# Reviewing a minibinder against a bacterial CASTOR ACT domain-containing protein

The binder covers a mixed surface on this bacterial CASTOR ACT domain-containing protein: one face of a helix, the strands beside it and several loops, including the end of the target chain. Acidic side chains lie there alongside nonpolar ones. The starting minibinder, 94 residues long, meets this surface with its first helix, a strand and loops.

Target sequence: MPLMNEISPALRKTINSSPFVLHPQRYTILQVQKCSNPQPHFLVTHEAEEVTVITTEKQRGLLQSDILQEQAWFQLIEFKMSTPFETPGFLAAIASKLASRHLNILLVSTFSKDWLLLKEENLEAGLSGLHELGFQAVSS

Starting binder: SKKSKGKKPPVFVIKVPKPSPKQQKEAEKVMKEIAKTMKQVAKRKGKKLFPGKKFKTKKELKKYLKENNLDDDYLSDDDDDDYLYYLGPTMIYN

Modelled complex:
């Protein structure tokens, strides 16, 4: 009878082999009128009625005149060896742990990695939750 | 059963085997990088950091956590003296 807070042996192994890096930059999440040059930004999505950009404080200036709404500030965590297409429950474990600590998060999966955005005021609690799950911080 | 304990500052810990100088250097580098980032966040939020600390045994770490009213609920009860423990920085709440 599995409960939502149990981690399978396979998932435990994946967590133990998926180190994370805390990126030092602060990030912001923008709703913008347009984004003509996506290259400097971490993430750009084109949705039916909006463009969303996730980018650093430094790169935000490139979009200053196009910002419609903003949610700031976040810290970015990179899970170095995650396998987004092959690891059932990986994101669920992270989300469930951090939700149990009442933390709002954003999770992003790219082709080879999973990424976590934490509001900067929640950084300490988020790192504690990741440590409790068994993740290990590494240097960049 | 859910814990109803009052709010304790969260902590994180890096555990390193003592006979591995390479792993100890890596843990120190990681802690330095995290501390730098947390100092920037603390400064922006008008908070101070309680600095990170190294412990030779889990027993010393658990004693320190209890004495400073820090959360130790997820540390295992094993007495394991073959590891060094690096406690990460903690933001001081007002």
């Amino acid at each position: 009878m599995p409960l939502m807070n149990e981690i399978s042996p396979a998932l435990r192994k994946t967590i133990n082999s998926s180190p994370f890096v805390l990126h030092p930059q602060r990030y912001t999440i923008l709703q913008v009128q347009k984004c003509s040059n996506p290259q400097p930004h971490f993430l750009v999505t084109h949705e039916a009625e909006e463009v969303t950009v996730i980018t650093t404080e430094k790169q935000r200036g490139l979009l200053q005149s196009d910002i419609l709404q903003e949610q700031a500030w976040f810290q970015l965590i990179e899970f170095k060896m995650s396998t987004p297409f092959e690891t059932p429950g990986f994101l669920a474990a992270i989300a469930s742990k951090l939700a149990s600590r009442h933390l709002n998060i954003l999770l992003v999966s790219t082709f080879s990695k999973d990424w976590l955005l934490l509001k900067e005021e929640n950084l300490e609690a988020g790192l504690s939750g990741l440590h409790e799950l068994g993740f290990q911080a590494v240097s960049s | 059963s859910k814990k109803s304990k009052g709010k304790k500052p969260p902590v994180f810990v890096i555990k390193v085997p003592k006979p591995s100088p390479k792993q100890q250097k890596e843990a120190e580098k990681v802690m330095k990088e995290i501390a730098k980032t947390m100092k920037q966040v603390a400064k922006r939020k008008g908070k101070k950091l309680f600095p990170g600390k190294k412990f030779k045994t889990k027993k010393e770490l658990k004693k320190y956590l209890k004495e400073n009213n820090l959360d130790d609920d997820y540390l295992s009860d094993d007495d394991d003296d073959d590891y060094l423990y690096y406690l990460g920085p903690t933001m001081i709440y007002n």

Every structure and effect on binding described here comes from computation, not experiment. Each variant is built on the best design so far, called the template, and compared with it. All changes are in the binder.

## 1. V13N and K29Y

Together, V13N and K29Y likely disfavor complex formation. In the template, the binder's strand residue Val13 rests against the target's His131 and hydrogen-bonds to it through its backbone. Lys29, in the binder's first helix, lies against the target's Ser139. The variant cannot be placed reliably on the target, so its contacts are unknown and neither change can be singled out. The starting design remains the template.

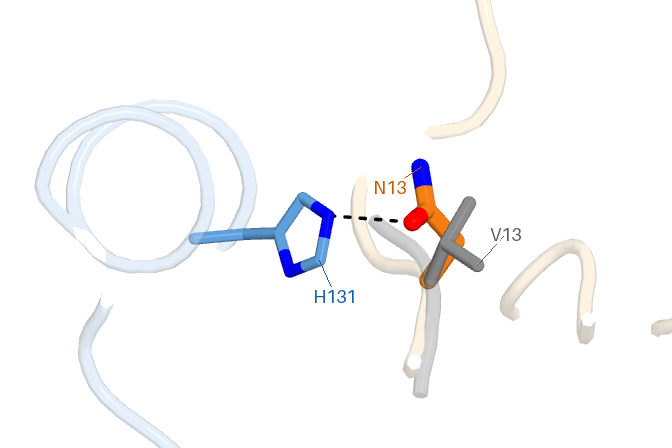
V13N beside the target's His131, with the old side chain in gray, the new one in orange and target residues in blue. Throughout, dashed lines are the polar contacts of just the one model drawn; only those that persist from model to model count as bonds in the text.

## 2. T37V

One would expect the T37V variant to bind the target more tightly than the template. Thr37, in the binder's helix, touches the target's Leu22, whereas valine reaches both Leu22 and Pro24. Replacing a hydroxyl with a methyl group preserves the shape and probably suits these nonpolar neighbors better. The binder's Glu33 also gains a hydrogen bond to the target's Ser140. T37V is carried forward.

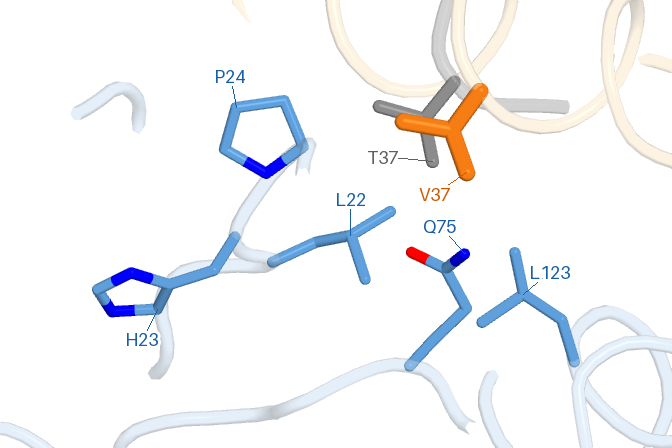
T37V among the target's Leu22, His23, Pro24, Gln75 and Leu123.

## 3. V30T and M38I

The variant with V30T and M38I is predicted to be a stronger binder than the template. Both positions are in the binder's helix. Thr30 keeps valine's contacts with the target's Ala137, Val138 and Ser139 and adds a hydrogen bond to the Ser139 backbone, while the binder's Glu26 loses its hydrogen bonds to that serine. Ile38 sits against the target's Glu124, as methionine does.

A hydroxyl plausibly suits the exposed backbone near position 30, but the gain belongs to the pair of changes. Both enter the template.

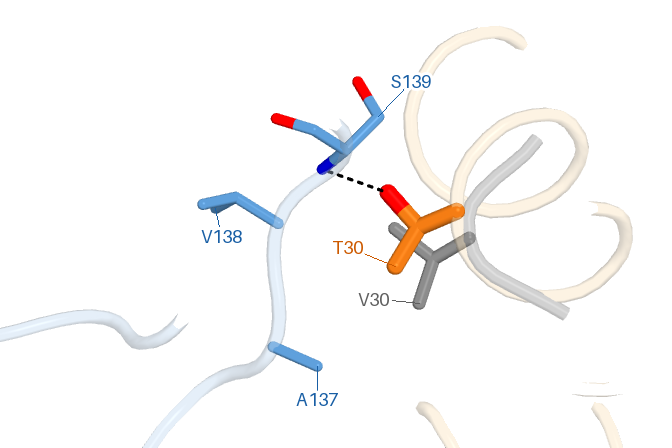
V30T next to the target's Ala137, Val138 and Ser139.

## 4. P89V

P89V likely works against complex formation. Either side chain at this binder loop position only grazes the target's Glu124, and the binder's Tyr74 gains contact with the target's Arg101. These contacts do not explain the decline, though proline's rigidity may help shape the loop. Pro89 stays.

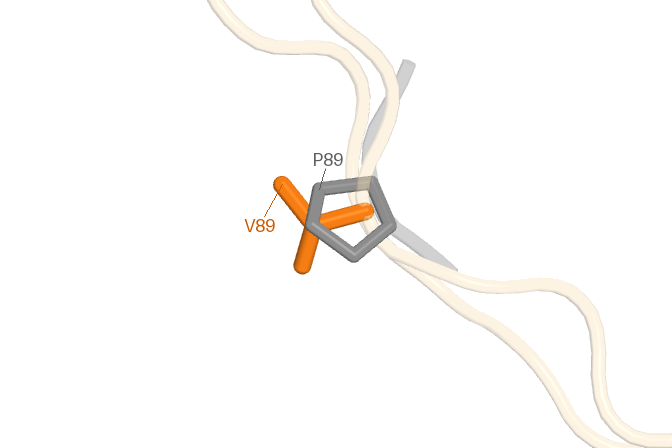
P89V, with no target residue near enough to be drawn.

## 5. T90K

The T90K variant is expected to bind more weakly than the template. Thr90, in the same binder loop, now only skims the target's Glu124. Lysine lies against that glutamate and forms a salt bridge, but the binder's Pro10 loses its own contact with Glu124. An exposed ion pair may be worth too little to offset that disturbance. The change is dropped.

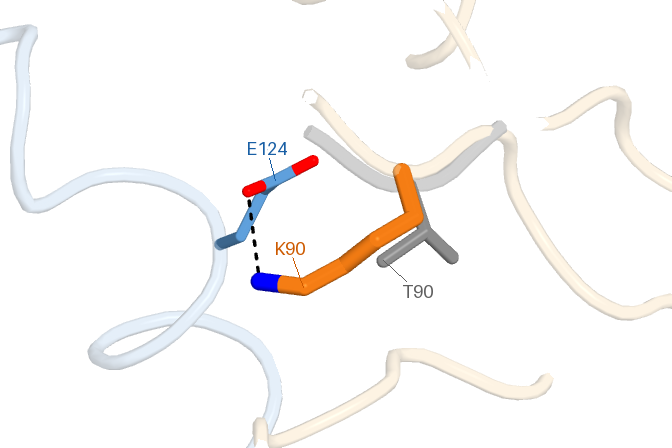
T90K beside the target's Glu124.

## 6. K45Y

The K45Y variant is modelled as neither stronger nor weaker than the template. Lys45, in the binder's helix, touches the target's Glu120 and forms salt bridges with Glu120 and Glu121. Tyrosine rests against both and hydrogen-bonds to them instead. The even trade suggests that positive charge is dispensable here. The template is unchanged.

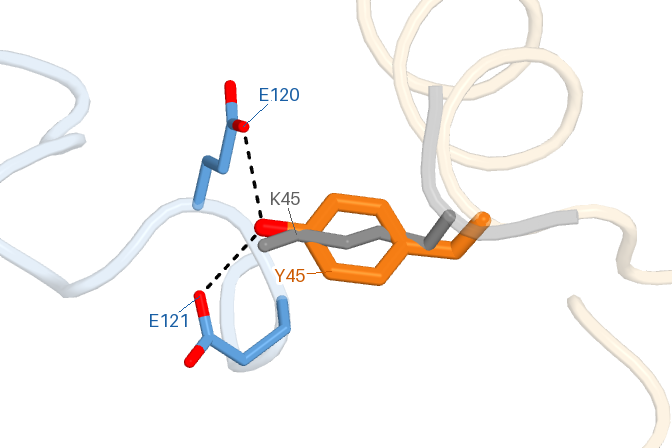
K45Y with the target's Glu120 and Glu121.

## 7. F12Y

F12Y likely disfavors complex formation. In the template, the binder's loop residue Phe12 nestles among the target's Phe20, Leu127, His131 and Ala137. Tyrosine keeps these neighbors and adds a hydrogen bond to the Ala137 backbone. In so nonpolar a pocket, making room for a hydroxyl and stripping away its water may cost more than the bond returns. Phe12 stays.

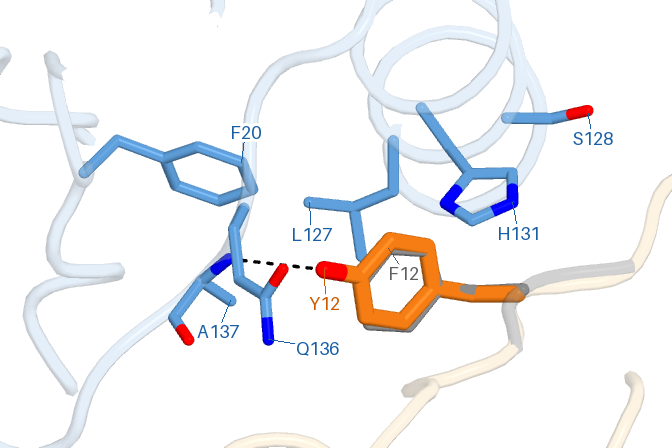
F12Y among the target's Phe20, Leu127, Ser128, His131, Gln136 and Ala137.

## 8. F12G and I38Y

One would expect the variant with F12G and I38Y to bind far more weakly than the template. No dependable bound arrangement emerges, so its contacts cannot be described. Glycine removes the ring that fills the target's Phe20 and Leu127 pocket, while tyrosine adds bulk where the binder's Ile38 meets the target's Glu124. Either could be damaging, and neither is kept.

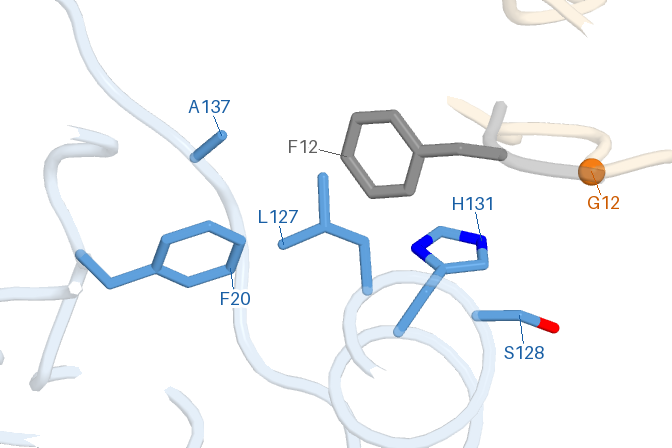
F12G with the target's Phe20, Leu127, Ser128, His131 and Ala137.

## 9. Q40E and K45R

The variant with Q40E and K45R is predicted to bind about as well as the template. Position 40 of the binder's helix only brushes the target's Pro24, as glutamine or glutamate. Arg45 preserves lysine's salt bridges to the target's Glu120 and Glu121 and now lies against both. The chemistry at the interface changes little, which fits the outcome. Neither change is adopted.

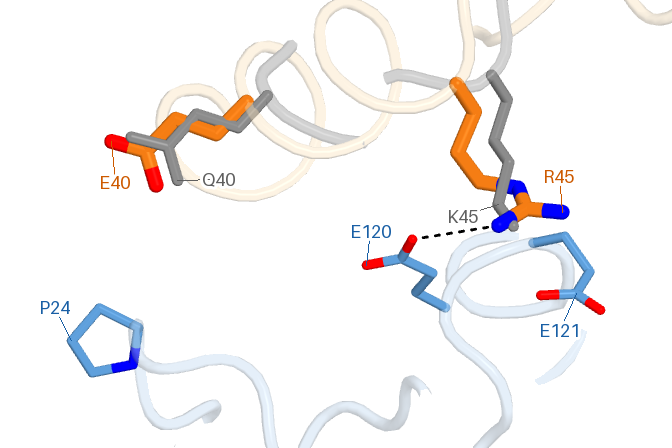
Q40E and K45R near the target's Pro24, Glu120 and Glu121.

## 10. V41R

V41R likely leaves complex formation about where it was. Val41, in the binder's helix, touches the target's Glu120. Arginine keeps that contact, hydrogen-bonds to the Glu120 backbone and forms a salt bridge with the target's Glu124.

Meanwhile, the binder's Lys45 loses its packing against Glu120 and its bridge to Glu121, and the binder's Met91 no longer rests against Glu124. Gains and losses appear to cancel, and Val41 stays.

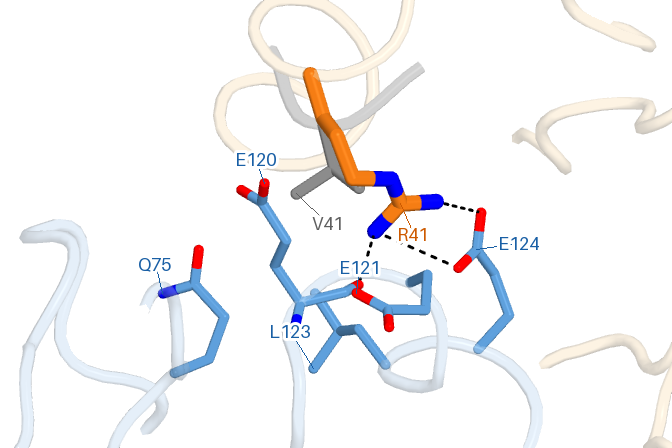
V41R among the target's Gln75, Glu120, Glu121, Leu123 and Glu124.

## 11. F12Y and Q40R

With F12Y and Q40R, one would expect weaker binding than the template's. The binder's Tyr12 again hydrogen-bonds to the backbone of the target's Ala137, and this time loses contact with the target's Phe20. Arg40 turns a glancing contact with the target's Pro24 into a hydrogen bond to its backbone. Since F12Y is unfavorable alone, it is the likelier cause, and Q40R does not rescue it. Both are dropped.

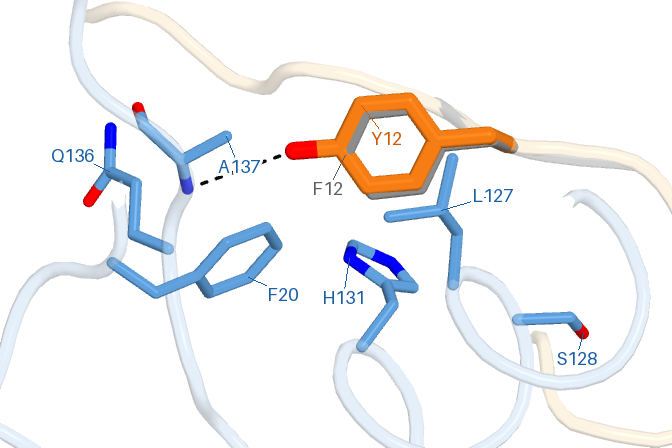
F12Y with the target's Phe20, Leu127, His131 and Ala137.

## 12. R44I

The R44I variant is computed to be a far weaker binder than the template. Arg44, in the binder's helix, forms a salt bridge with the target's Glu120 while lying against the target's Arg26, despite their like charges. Isoleucine still touches Arg26 and removes the repulsion, but loses the bridge. That ion pair appears to matter much more than the nearby like charge. Arg44 stays.

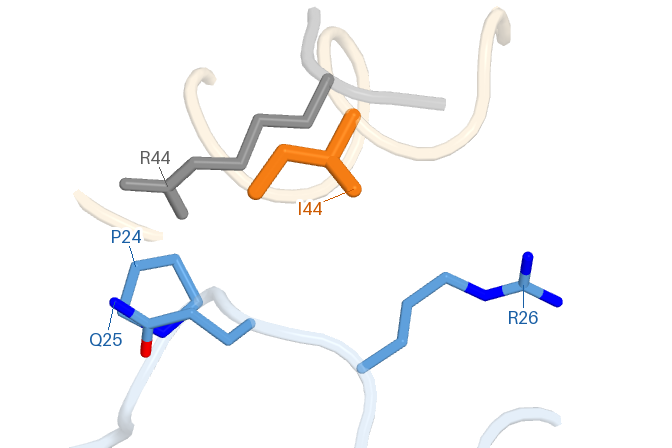
R44I near the target's Pro24, Gln25 and Arg26, with the old binder superimposed on the new pose.

## 13. K45L and T90V

Together, K45L and T90V likely favor complex formation. The binder's Leu45 gives up lysine's salt bridges and rests against the target's Glu120 and Glu121, presumably along their carbon chains. Val90, like threonine, makes only marginal contact with the target's Glu124. The binder's Val41 also gains contact with the target's Gln75.

The result agrees with charge being optional at position 45, although neither change is tested alone. Both join the template.

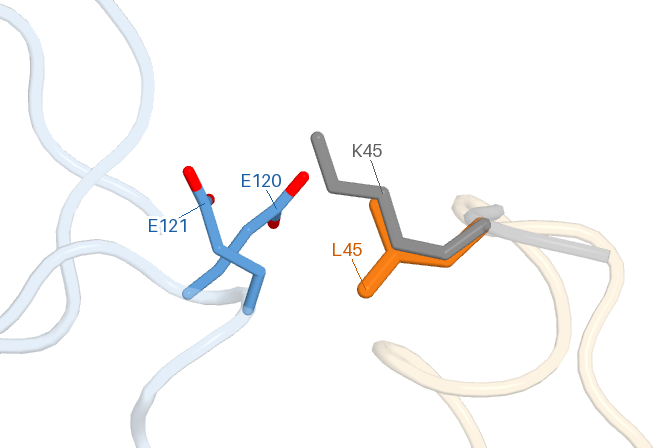
K45L beside the target's Glu120 and Glu121.

## 14. V13T

One would expect the V13T variant to bind far more weakly than the template. The backbone hydrogen bond from the binder's Val13 to the target's His131 disappears, and threonine makes only faint contact there. The two side chains are similar in shape, so added polarity may be unsettling the strand's position. Val13 stays.

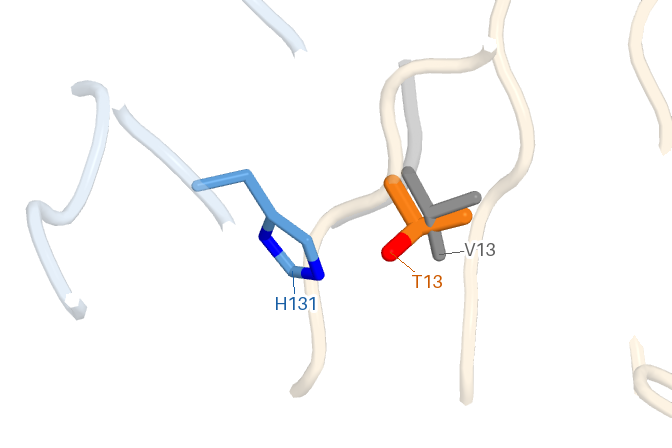
V13T beside the target's His131.

## 15. P19G and Q23A

The variant with P19G and Q23A is predicted to be neither stronger nor weaker than the template. Neither binder position, 19 in a loop or 23 in the helix, holds a lasting contact with the target before or after. Elsewhere, the binder's Val41 loses contact with the target's Gln75, and its Leu45 with the target's Glu120, at no evident cost. The template stands.

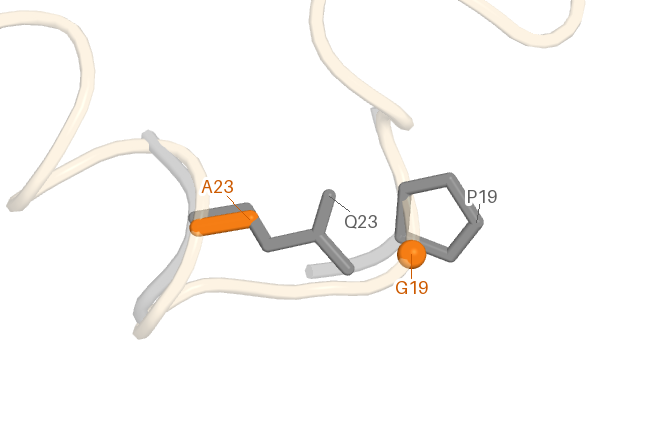
P19G and Q23A, with no target residue close enough to appear.

## 16. V11T and V13T

Combining V11T and V13T likely disfavors complex formation strongly. In the binder's loop, Thr11 keeps valine's backbone hydrogen bond to the target's Ser128. Thr13 again loses the bond to the target's His131. V13T alone produces a large drop, so it could account for this one, leaving the effect of V11T unclear. Neither is kept.

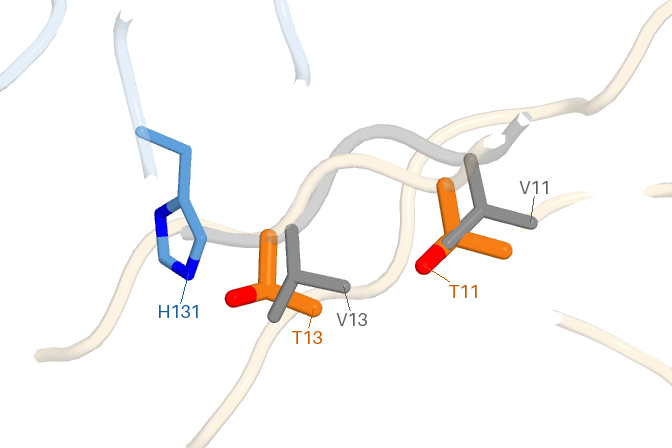
V11T and V13T with the target's His131.

## The resulting design

The best design overall is variant 13, which carries V30T, T37V, M38I, K45L and T90V. It is predicted to bind far better than the starting design, and its interface is modelled with confidence.

Final binder: SKKSKGKKPPVFVIKVPKPSPKQQKEAEKTMKEIAKVIKQVAKRLGKKLFPGKKFKTKKELKKYLKENNLDDDYLSDDDDDDYLYYLGPVMIYN

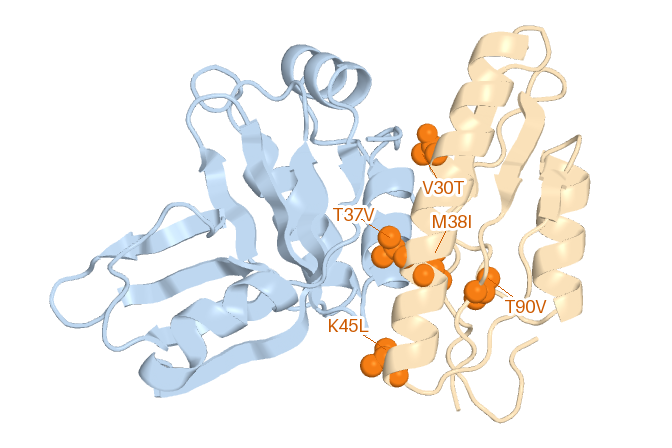
The final complex, with the target in pale blue, the binder in pale orange and side chains that differ from the start as orange spheres.

## What this target wants from a binder

Against the target's helix, the predictions favor phenylalanine at binder position 12, filling the pocket of Phe20, Leu127, His131 and Ala137. They also favor valine at 13, with its backbone bonded to the target's His131. Backbone bonds from the binder's Val11 and Met91 to the target's Ser128 and Glu124 flank this site.

Along the binder's helix, they favor nonpolar Val37 beside Ile34, over the target's Leu22 and Pro24, and Arg44 paired with the target's Glu120. The binder's Thr30 and Glu33 supply hydrogen bonds to the end of the target chain. Thr30 with Ile38, and Leu45 with Val90, are supported only as pairs. Positions 41 and 45 appear to accept either charged or uncharged side chains.

The predictions argue against adding a hydroxyl at binder position 12 or 13, replacing Arg44 with isoleucine, and placing valine at 89 or lysine at 90. On this surface, an extra hydrogen bond or salt bridge does not reliably improve predicted binding, especially when it displaces an existing contact.